Biochemist: The target is the single-stranded DNA-binding protein from Fructobacillus.

Target sequence: MSMNIAALRGRLVMKTELARTASGKTFTTGRIAVPRNFTNKDGERPTDFFRFVLWGKQAQNFVELVDQGDRIGLDGHLQSSSYEKDGYTHFVTDIYVDHFDLIETRQDKEILRHQLAENELVSDGNDEVVVTDDDLPF

Starting minibinder: SKEIKKLIKEIRKLIKEGKNPKKIKKLLKKLAKLVLKENKKGKLKLSKEERQLFYEAKENAGRYSDKKDFQFFKDIILYMIEIVEENQ

A model of the two together, with the target as the first chain:
């Protein structure tokens, strides 16, 4: 009995799309950007880009809820595969995701605040305190 | 192509200086346009996933809006540059 656990926090590299296998199973694939905890000799912080797969309802939810650049958590396991091309064996490793979390961003909080203010139309002290903006966005 | 190589050099310079995010964004859009054009001509190979990344950059480079997203944006730009350089 072996242990195979992958848990990552990072940002979605690109918007994902739903797809189906030949047998009709729904899935989606994507790539998560995960910065390393330390810098290299050039003073830069390397970032790893990992491919992941979600299946079924989780795939549908992910495609609906998560956009490029959103901060997410993924947990699941690693699964490898191989294929032959031009006489060479190529190995691919993917994260097979069991559960994902969409982690709130400053934008998500601003959207929520606008929705709450629009619905209530009454000011009070219930507004959420938001992280200050230190730098300009891209 | 020569124009793509010039854009990559200028983008790397601006990223290293850590300034001019508006200019970096403009140059990234231009790079994405040229890369997609060369891909359509068959001069530069991209996977479906890679094409989507360049297409998003062409259409929507402004989606990164807060301070913490600048490092992510830098990481994505460098990743895209590596894709281009590996396929030339």
């Amino acid at each position: 009995m072996s242990m195979n656990i992958a848990a990552l926090r990072g940002r979605l590299v690109m918007k994902t799309e739903l797809a189906r296998t030949a047998s009709g199973k729904t899935f989606t694939t994507g790539r998560i950007a995960v910065p390393r905890n330390f810098t290299n000799k050039d003073g830069e912080r390397p970032t790893d880009f990992f491919r992941f797969v979600l299946w079924g309802k989780q795939a549908q939810n992910f495609v609906e809820l998560v956009d490029q650049g959103d901060r997410i958590g993924l947990d699941g396991h690693l699964q490898s595969s191989s294929y032959e091309k031009d006489g060479y064996t190529h190995f691919v490793t993917d994260i097979y995701v069991d559960h994902f979390d969409l982690i709130e961003t400053r934008q998500d909080k601003e959207i929520l605040r606008h929705q709450l203010a629009e619905n209530e139309l009454v000011s009070d002290g219930n507004d959420e305190v938001v992280v200050t903006d230190d730098d300009l966005p891209f | 192509s020569k124009e793509i190589k010039k854009l990559i050099k200028e983008i790397r310079k601006l990223i290293k200086e850590g300034k001019n995010p508006k200019k970096i964004k403009k140059l990234l859009k231009k790079l994405a346009k040229l890369v997609l054009k060369e891909n359509k001509k068959g001069k530069l190979k991209l996977s479906k996933e890679e094409r989507q990344l360049f297409y998003e950059a062409k259409e929507n480079a402004g989606r990164y809006s807060d301070k913490k997203d600048f490092q992510f944006f830098k990481d994505i730009i460098l990743y895209m540059i590596e894709i281009v350089e590996e396929n030339q």

Structural biologist: All the structures and binding outcomes we discuss are computed predictions, not measurements.

Biochemist: What does L to Y at position 78 do to the binder?

Structural biologist: It outperforms the start in silico and becomes the template, the design we build on. Neither side chain makes steady target contact from this spot on helix 4. On helix 3, however, Q52 now rests against target K15, and E56 hydrogen bonds to that lysine's backbone, so the benefit may be indirect.

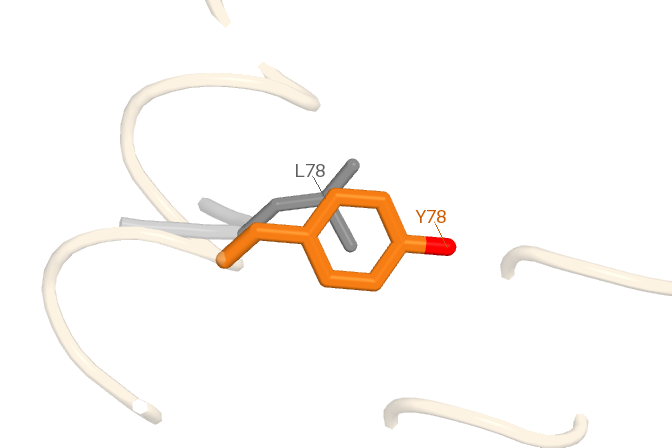
L to Y at position 78, with the old side chain gray and the new orange; target residues, blue in other close-ups, are too distant to appear. The close-ups each come from a single predicted structure, whose polar contacts are dashed; a bond that most other predictions lack is treated as absent in the text.

Biochemist: And S to D at position 47, with K to M at 74?

Structural biologist: That variant underperforms the template. Loop residue D47 gains salt bridges to target R31 and R51, while M74 gives up a faint contact with target E44. The binder shifts, and Q52 and E56 lose their hold on target K15, which may outweigh the new charge pairing.

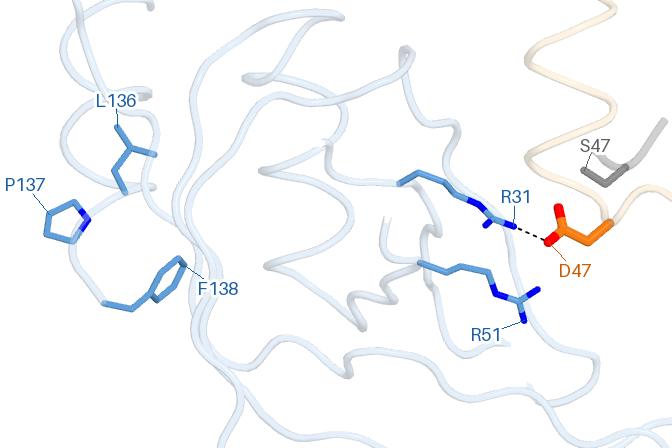
S to D at position 47, with target R31, R51 and L136 to F138.

Biochemist: Take L to I at position 53, E to R at 56, D to E at 75 and Y to R at 79.

Structural biologist: Together they underperform, and the binder cannot be placed reliably. The original residues all touch the target: L53 at V13 and M14, E56 at K15 and Q68, D75 at T47, and Y79 at V13, R31 and F49. Arginines near target K15 and R31 could be repelled, though no mutation is isolated.

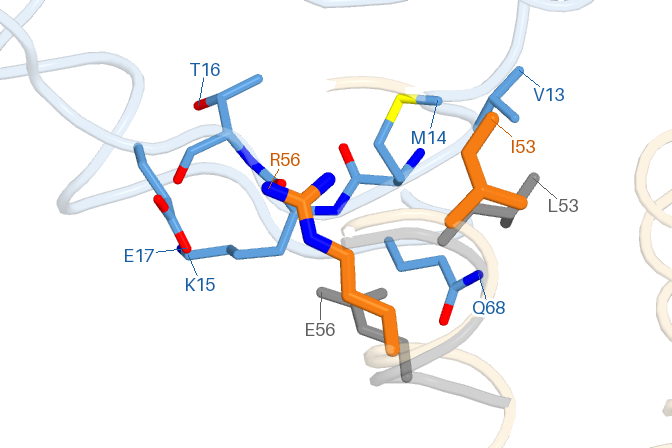
E to R at position 56 and L to I at 53, overlaid on the template's pose near target V13 to E17 and Q68.

Biochemist: How about Y to R at position 64 and D to N at 69?

Structural biologist: In silico, the pair underperforms. Neutral N69 still lies against target R11 but cannot keep aspartate's salt bridge. Loop position 64 goes from grazing target Q68 to grazing Q115 and L116, and the shifted binder loses contacts with target K15. Either mutation could be responsible.

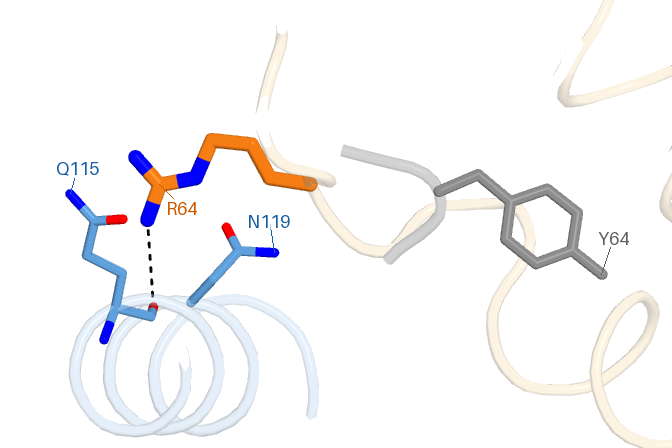
Y to R at position 64 near target Q115 and N119, with the old binder overlaid on the new pose.

Biochemist: What if it's Y to H at position 64, with K to Y at 68?

Structural biologist: This also underperforms. H64 sits more firmly against target Q68, while binder position 68 only skims target R11 before and after. The binder again moves at the expense of the Q52 and E56 contacts with target K15, a plausible source of the decline.

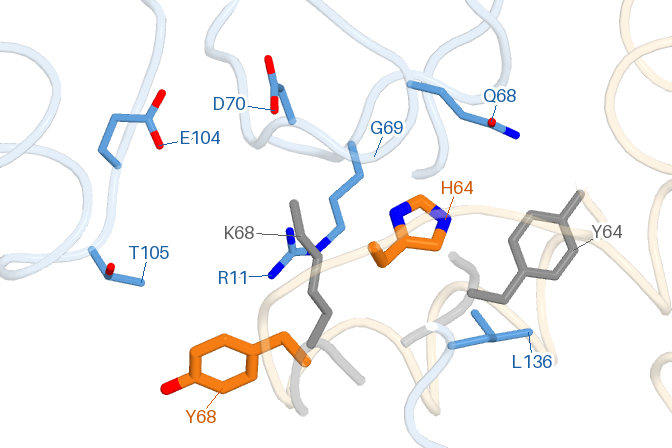
K to Y at position 68 and Y to H at 64, with target residues including R11, Q68 and G69.

Biochemist: What comes of E to Q at position 56 and K to D at 68?

Structural biologist: The variant outperforms the template in silico, and both mutations carry forward. In an adjusted pose, Q56 keeps the hydrogen bond to target K15's backbone and adds one to target Q68. An amide can both donate and accept, which may suit these partners. D68 has no steady contact, but removing a positive charge near target R11 could also help.

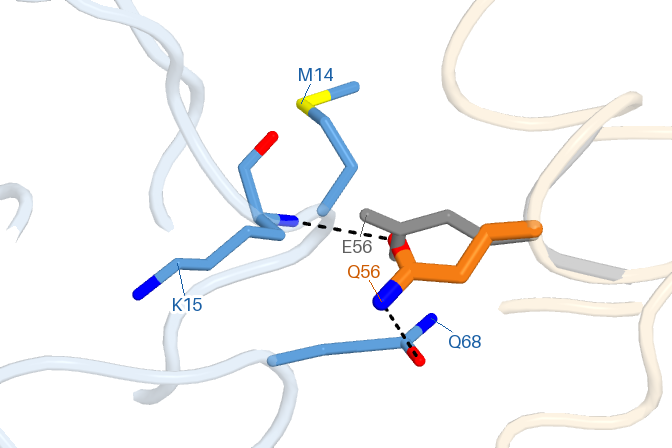
E to Q at position 56 beside target M14, K15 and Q68, with the old binder overlaid on the new pose.

Biochemist: Consider N to T at position 60, K to N at 67, D to K at 68 and Y to L at 79.

Structural biologist: That set underperforms. L79 still reaches target F49 but loses tyrosine's packing against V13 and R31 and its hydrogen bond to R31. The binder shifts, and L53 also leaves target V13. T60 gains a hydrogen bond to target Q68 and F72 meets target A33, apparently without compensating. Positions 67 and 68 make no lasting contact.

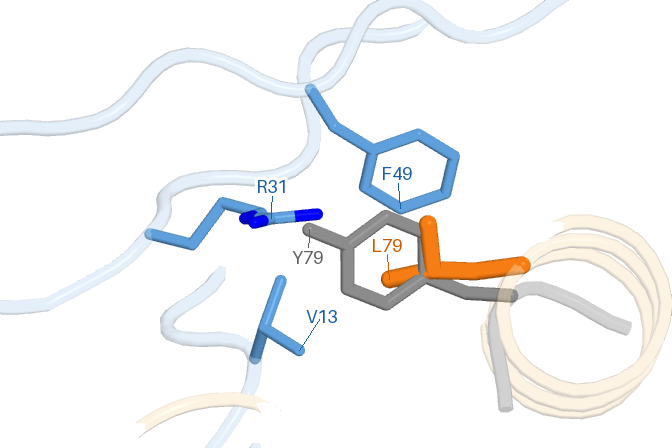
Y to L at position 79, with target V13, R31 and F49.

Biochemist: And A to T at position 57, Q to E at 71, D to A at 75 and V to I at 84?

Structural biologist: These outperform in silico, giving a new template. T57 brings a hydroxyl that hydrogen bonds to target Q68. A75 stays against target T47 without aspartate's hydrogen bond, position 71 still brushes target R45, and 84 remains off the interface. As the binder resettles, K48 pairs with target E17, N60 bonds to target Q68, and D68's backbone bonds to target R11, while L53 and Q56 lose some packing. The added polar contacts may explain the gain, but no single mutation can take credit.

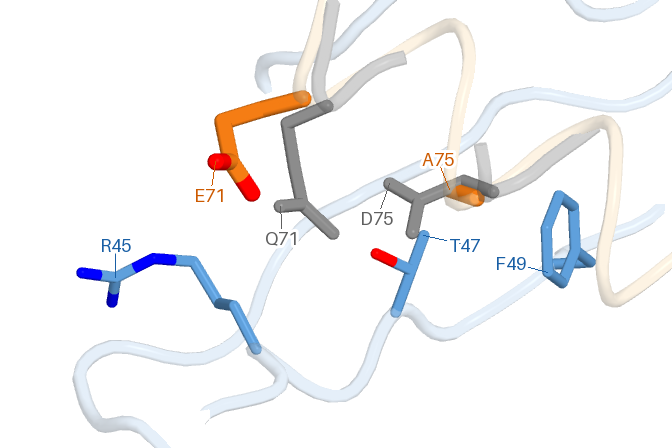
D to A at position 75 and Q to E at 71, with target R45, T47 and F49.

Biochemist: What about Q to N at position 52 alone?

Structural biologist: It comes out level, so the template keeps Q52. The shorter amide scarcely reaches target E17 and loses its hydrogen bond there. L53 regains contact with target V13, perhaps offsetting that.

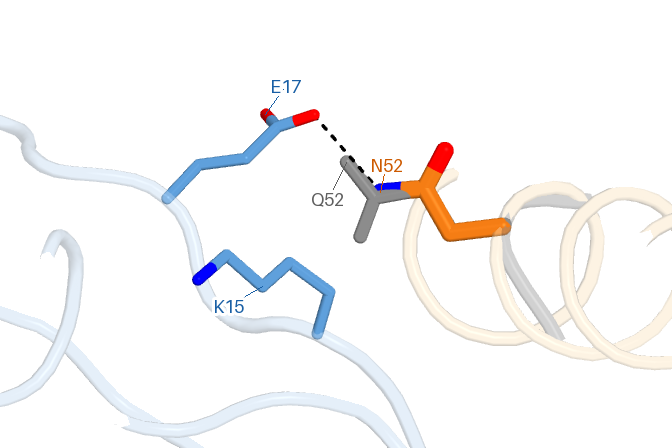
Q to N at position 52, with target K15 and E17.

Biochemist: And D to E at position 68?

Structural biologist: There is no real change in silico, and it isn't kept. D68 has a backbone hydrogen bond to target R11 and a salt bridge to target R71, whereas E68 merely grazes R11. Binder K74 also loses its salt bridge to target E44, so these links seem dispensable.

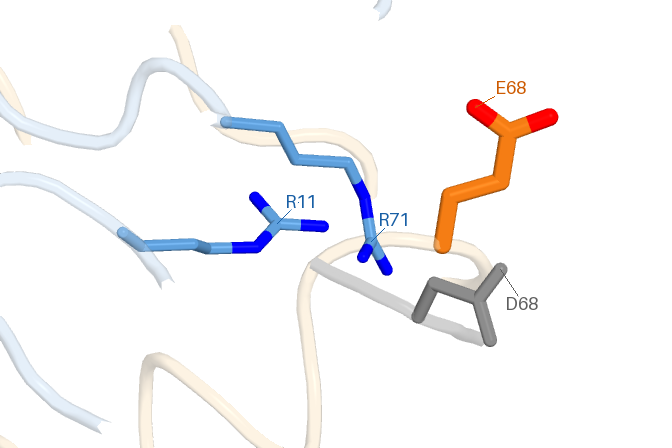
D to E at position 68, with target R11 and R71.

Biochemist: How does D to W at position 68 fare?

Structural biologist: It roughly ties with the template, which stays. Tryptophan trades aspartate's contacts for packing against target Q68 and G69 and a hydrogen bond to Q68's backbone. In the altered pose, binder K67 supplies the backbone bond to target R11. This position appears to accept very different side chains.

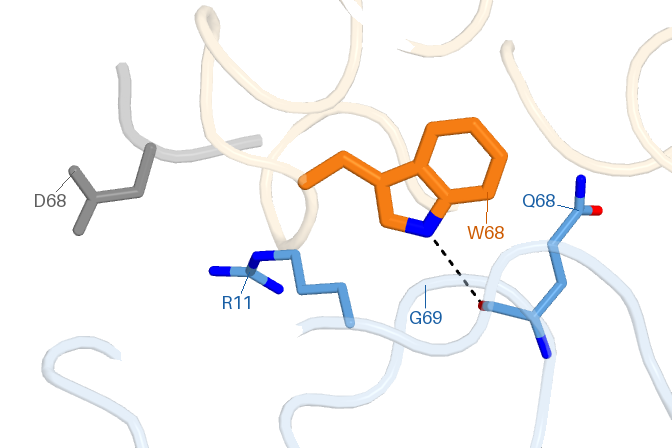
D to W at position 68 near target R11, Q68 and G69, with the old binder overlaid on the new pose.

Biochemist: Suppose D to E at position 68 comes with Y to W at 79.

Structural biologist: Then the variant underperforms. E68 forms salt bridges with target R11 and R71, and L53 and F72 gain packing. W79 covers target V13, R31 and F49 as tyrosine does, but lacks the hydrogen bond to R31. Since E68 alone makes little difference, tryptophan is the likely cause, perhaps through the missing hydroxyl.

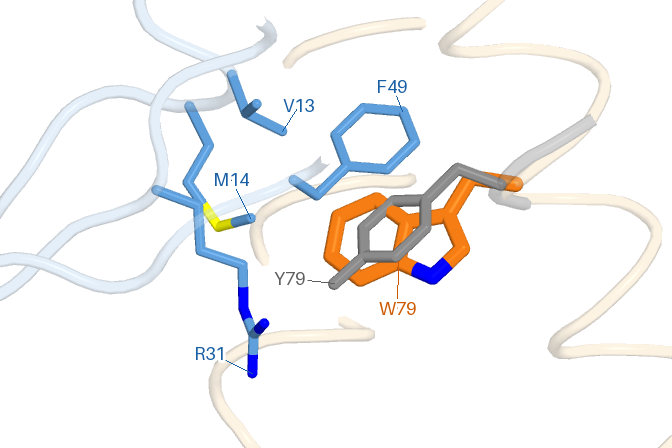
Y to W at position 79, with target V13, M14, R31 and F49.

Biochemist: What happens with D to L at position 69 and F to L at 72?

Structural biologist: They underperform by a wide margin in silico. L69 forfeits the salt bridge to target R11. The F72 ring spans target R11, A33 and G69, while leucine reaches only R11. The binder moves, gaining L53 packing but losing polar links to target E17 and Q68. I infer that the charge, the ring or both help seat helix 4.

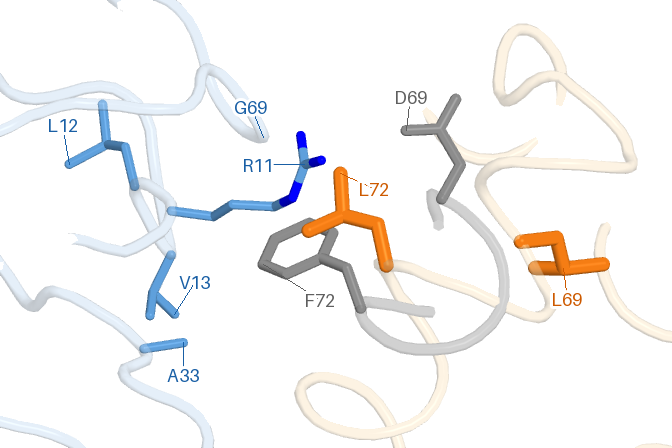
F to L at position 72 and D to L at 69, with target R11 to V13, A33 and G69.

Biochemist: And D to S at position 66, with I to L at 76?

Structural biologist: This variant outperforms the template and replaces it. Loop position 66 has no steady target contact either way, and L76 rests on target V13 just as isoleucine does. The contacts don't explain the predicted improvement.

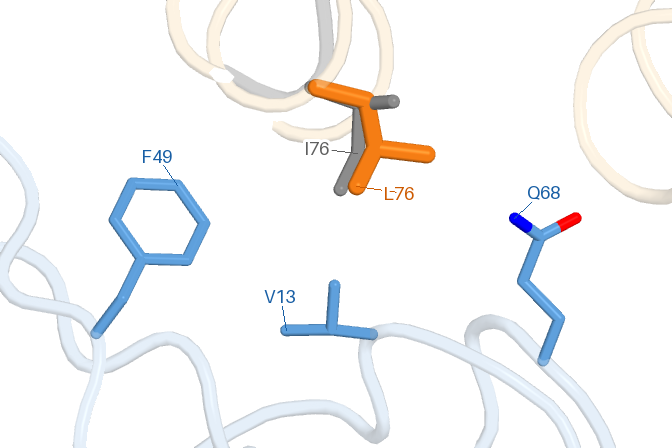
I to L at position 76, with target V13, F49 and Q68.

Biochemist: Take Q to N at position 52, F to E at 72, Y to R at 78 and Y to Q at 79.

Structural biologist: The combination underperforms severely, with no dependable pose. In the template, Q52 bonds to target E17, Y78 now bonds to target E44, and the F72 and Y79 rings cover the target's strands. Replacing the aromatics with polar or charged side chains probably strips away central packing.

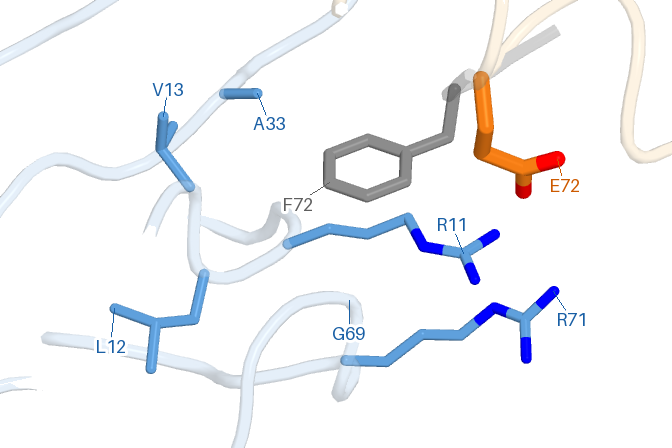
F to E at position 72, overlaid on the template's pose near target R11, A33, G69 and R71.

Biochemist: How about K to R at position 26 and Y to F at 64?

Structural biologist: The result is about even, and neither is adopted. Position 26, on helix 2, stays clear of the target. F64 exchanges tyrosine's hydrogen bond to target Q68 for packing against Q68 and G69, while binder R63 engages target D70 and the backbone of Q68. That hydroxyl seems replaceable.

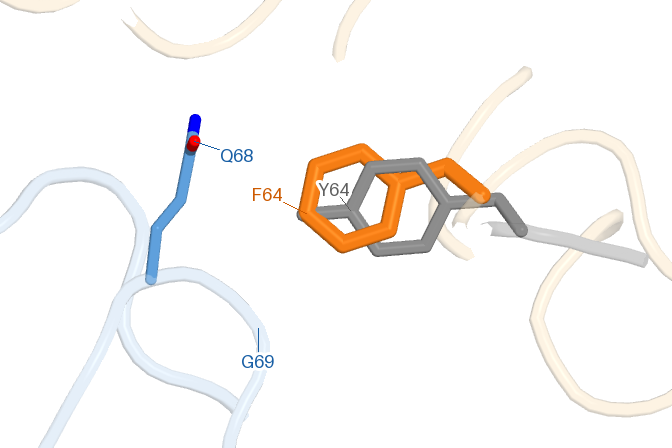
Y to F at position 64, with target Q68 and G69.

Biochemist: What of K to Y at position 48, E to S at 49, F to Y at 72 and L to W at 76?

Structural biologist: In silico it falls far below the template. Y48 replaces the salt bridge to target E17 with a hydrogen bond, and S49 abandons target M14 and R31 for D135. Y72 keeps target R11 but swaps A33 and G69 for P35, while W76 adds a bond to target V13's backbone. T57, N60 and Y64 all lose their hydrogen bonds to target Q68. Added bulk or lost charge pairing could be displacing the binder.

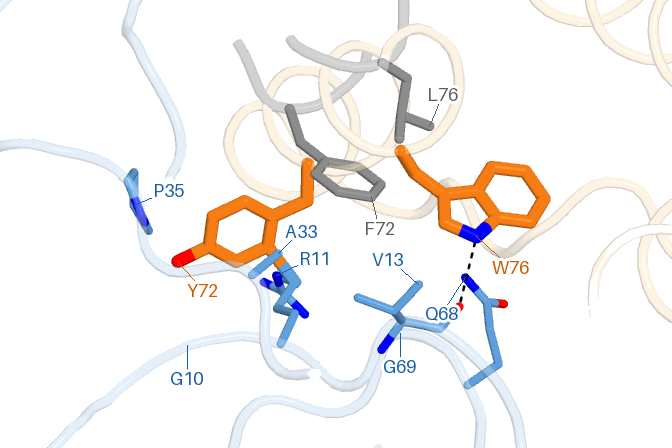
F to Y at position 72 and L to W at 76, with target residues including R11, V13, A33 and P35.

Biochemist: And Q to I at position 56, with D to N at 68?

Structural biologist: That pair underperforms heavily. Isoleucine's side chain cannot hydrogen bond to target K15's backbone, and it leaves M14 and K15 for target Q68. The pose changes, breaking K48's salt bridge to target E17. Position 68 makes only glancing contact and tolerates other substitutions, so losing Q56 is the likelier cause.

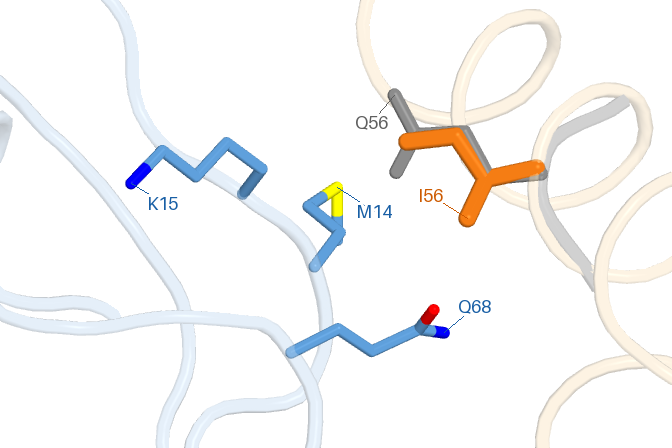
Q to I at position 56 beside target M14, K15 and Q68, with the old binder overlaid on the new pose.

Biochemist: What about R to Y at position 51, Q to E at 56, D to K at 68 and F to Q at 72?

Structural biologist: The variant greatly underperforms in silico, and its placement is uncertain. Binder R51 and D68 have little or no target contact to lose. Q56 holds target K15 and F72 covers target R11, A33 and G69, so I suspect those replacements, though the effects can't be separated.

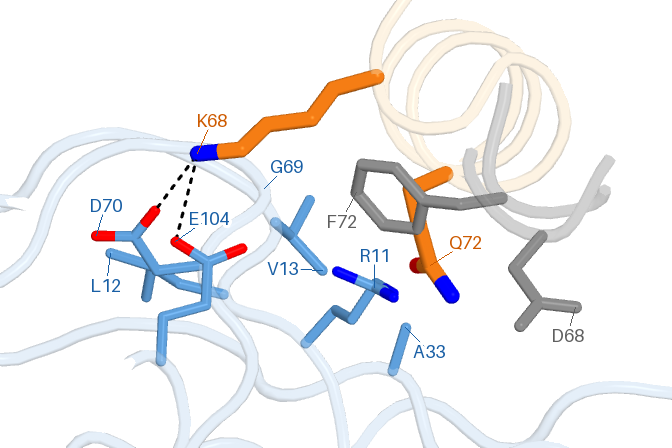
F to Q at position 72 and D to K at 68, overlaid on the template's pose near target R11, V13, A33 and G69.

Biochemist: Which design comes out best overall?

Structural biologist: The template carrying Q56, T57, S66, D68, E71, A75, L76, Y78 and I84. It far outperforms the start in silico, with a confidently predicted interface.

Final sequence: SKEIKKLIKEIRKLIKEGKNPKKIKKLLKKLAKLVLKENKKGKLKLSKEERQLFYQTKENAGRYSSKDDFEFFKALIYYMIEIIEENQ

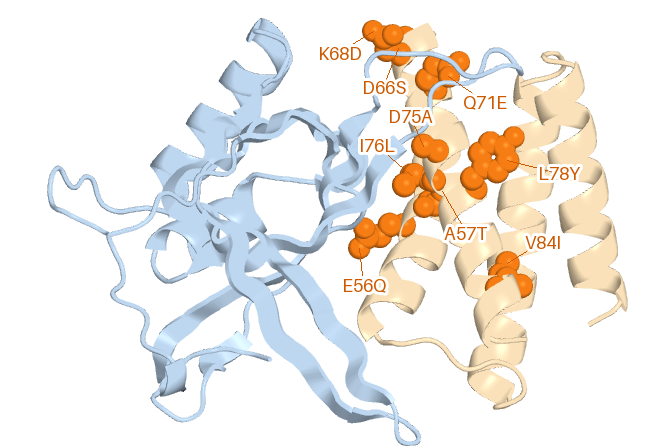
The final complex, with the target pale blue, the binder pale orange and side chains that differ from the start as orange spheres.

Biochemist: So what does this target want from a binder?

Structural biologist: The predictions favor hydrophobic packing from helix 4 onto the target's strands: phenylalanine at 72 against R11, A33 and G69, leucine at 76 against V13, and tyrosine at 79 over V13 and F49, hydrogen bonded to R31. Nearby, A75 meets target T47 and Y78 meets target E44.

Around that patch they favor complementary polar groups. Binder D69, E49 and K48 pair with target R11, R31 and E17, respectively. Glutamine at 56 holds target K15's backbone, while T57 and N60 hydrogen bond to target Q68. There is latitude at binder position 68, and for asparagine at 52 or phenylalanine at 64.

They disfavor variants that replace F72 or Y79, remove the charge at 69, or put isoleucine or arginine at 56, although that evidence comes from combined mutations. New peripheral contacts are a poor trade when they cost the hold on target K15.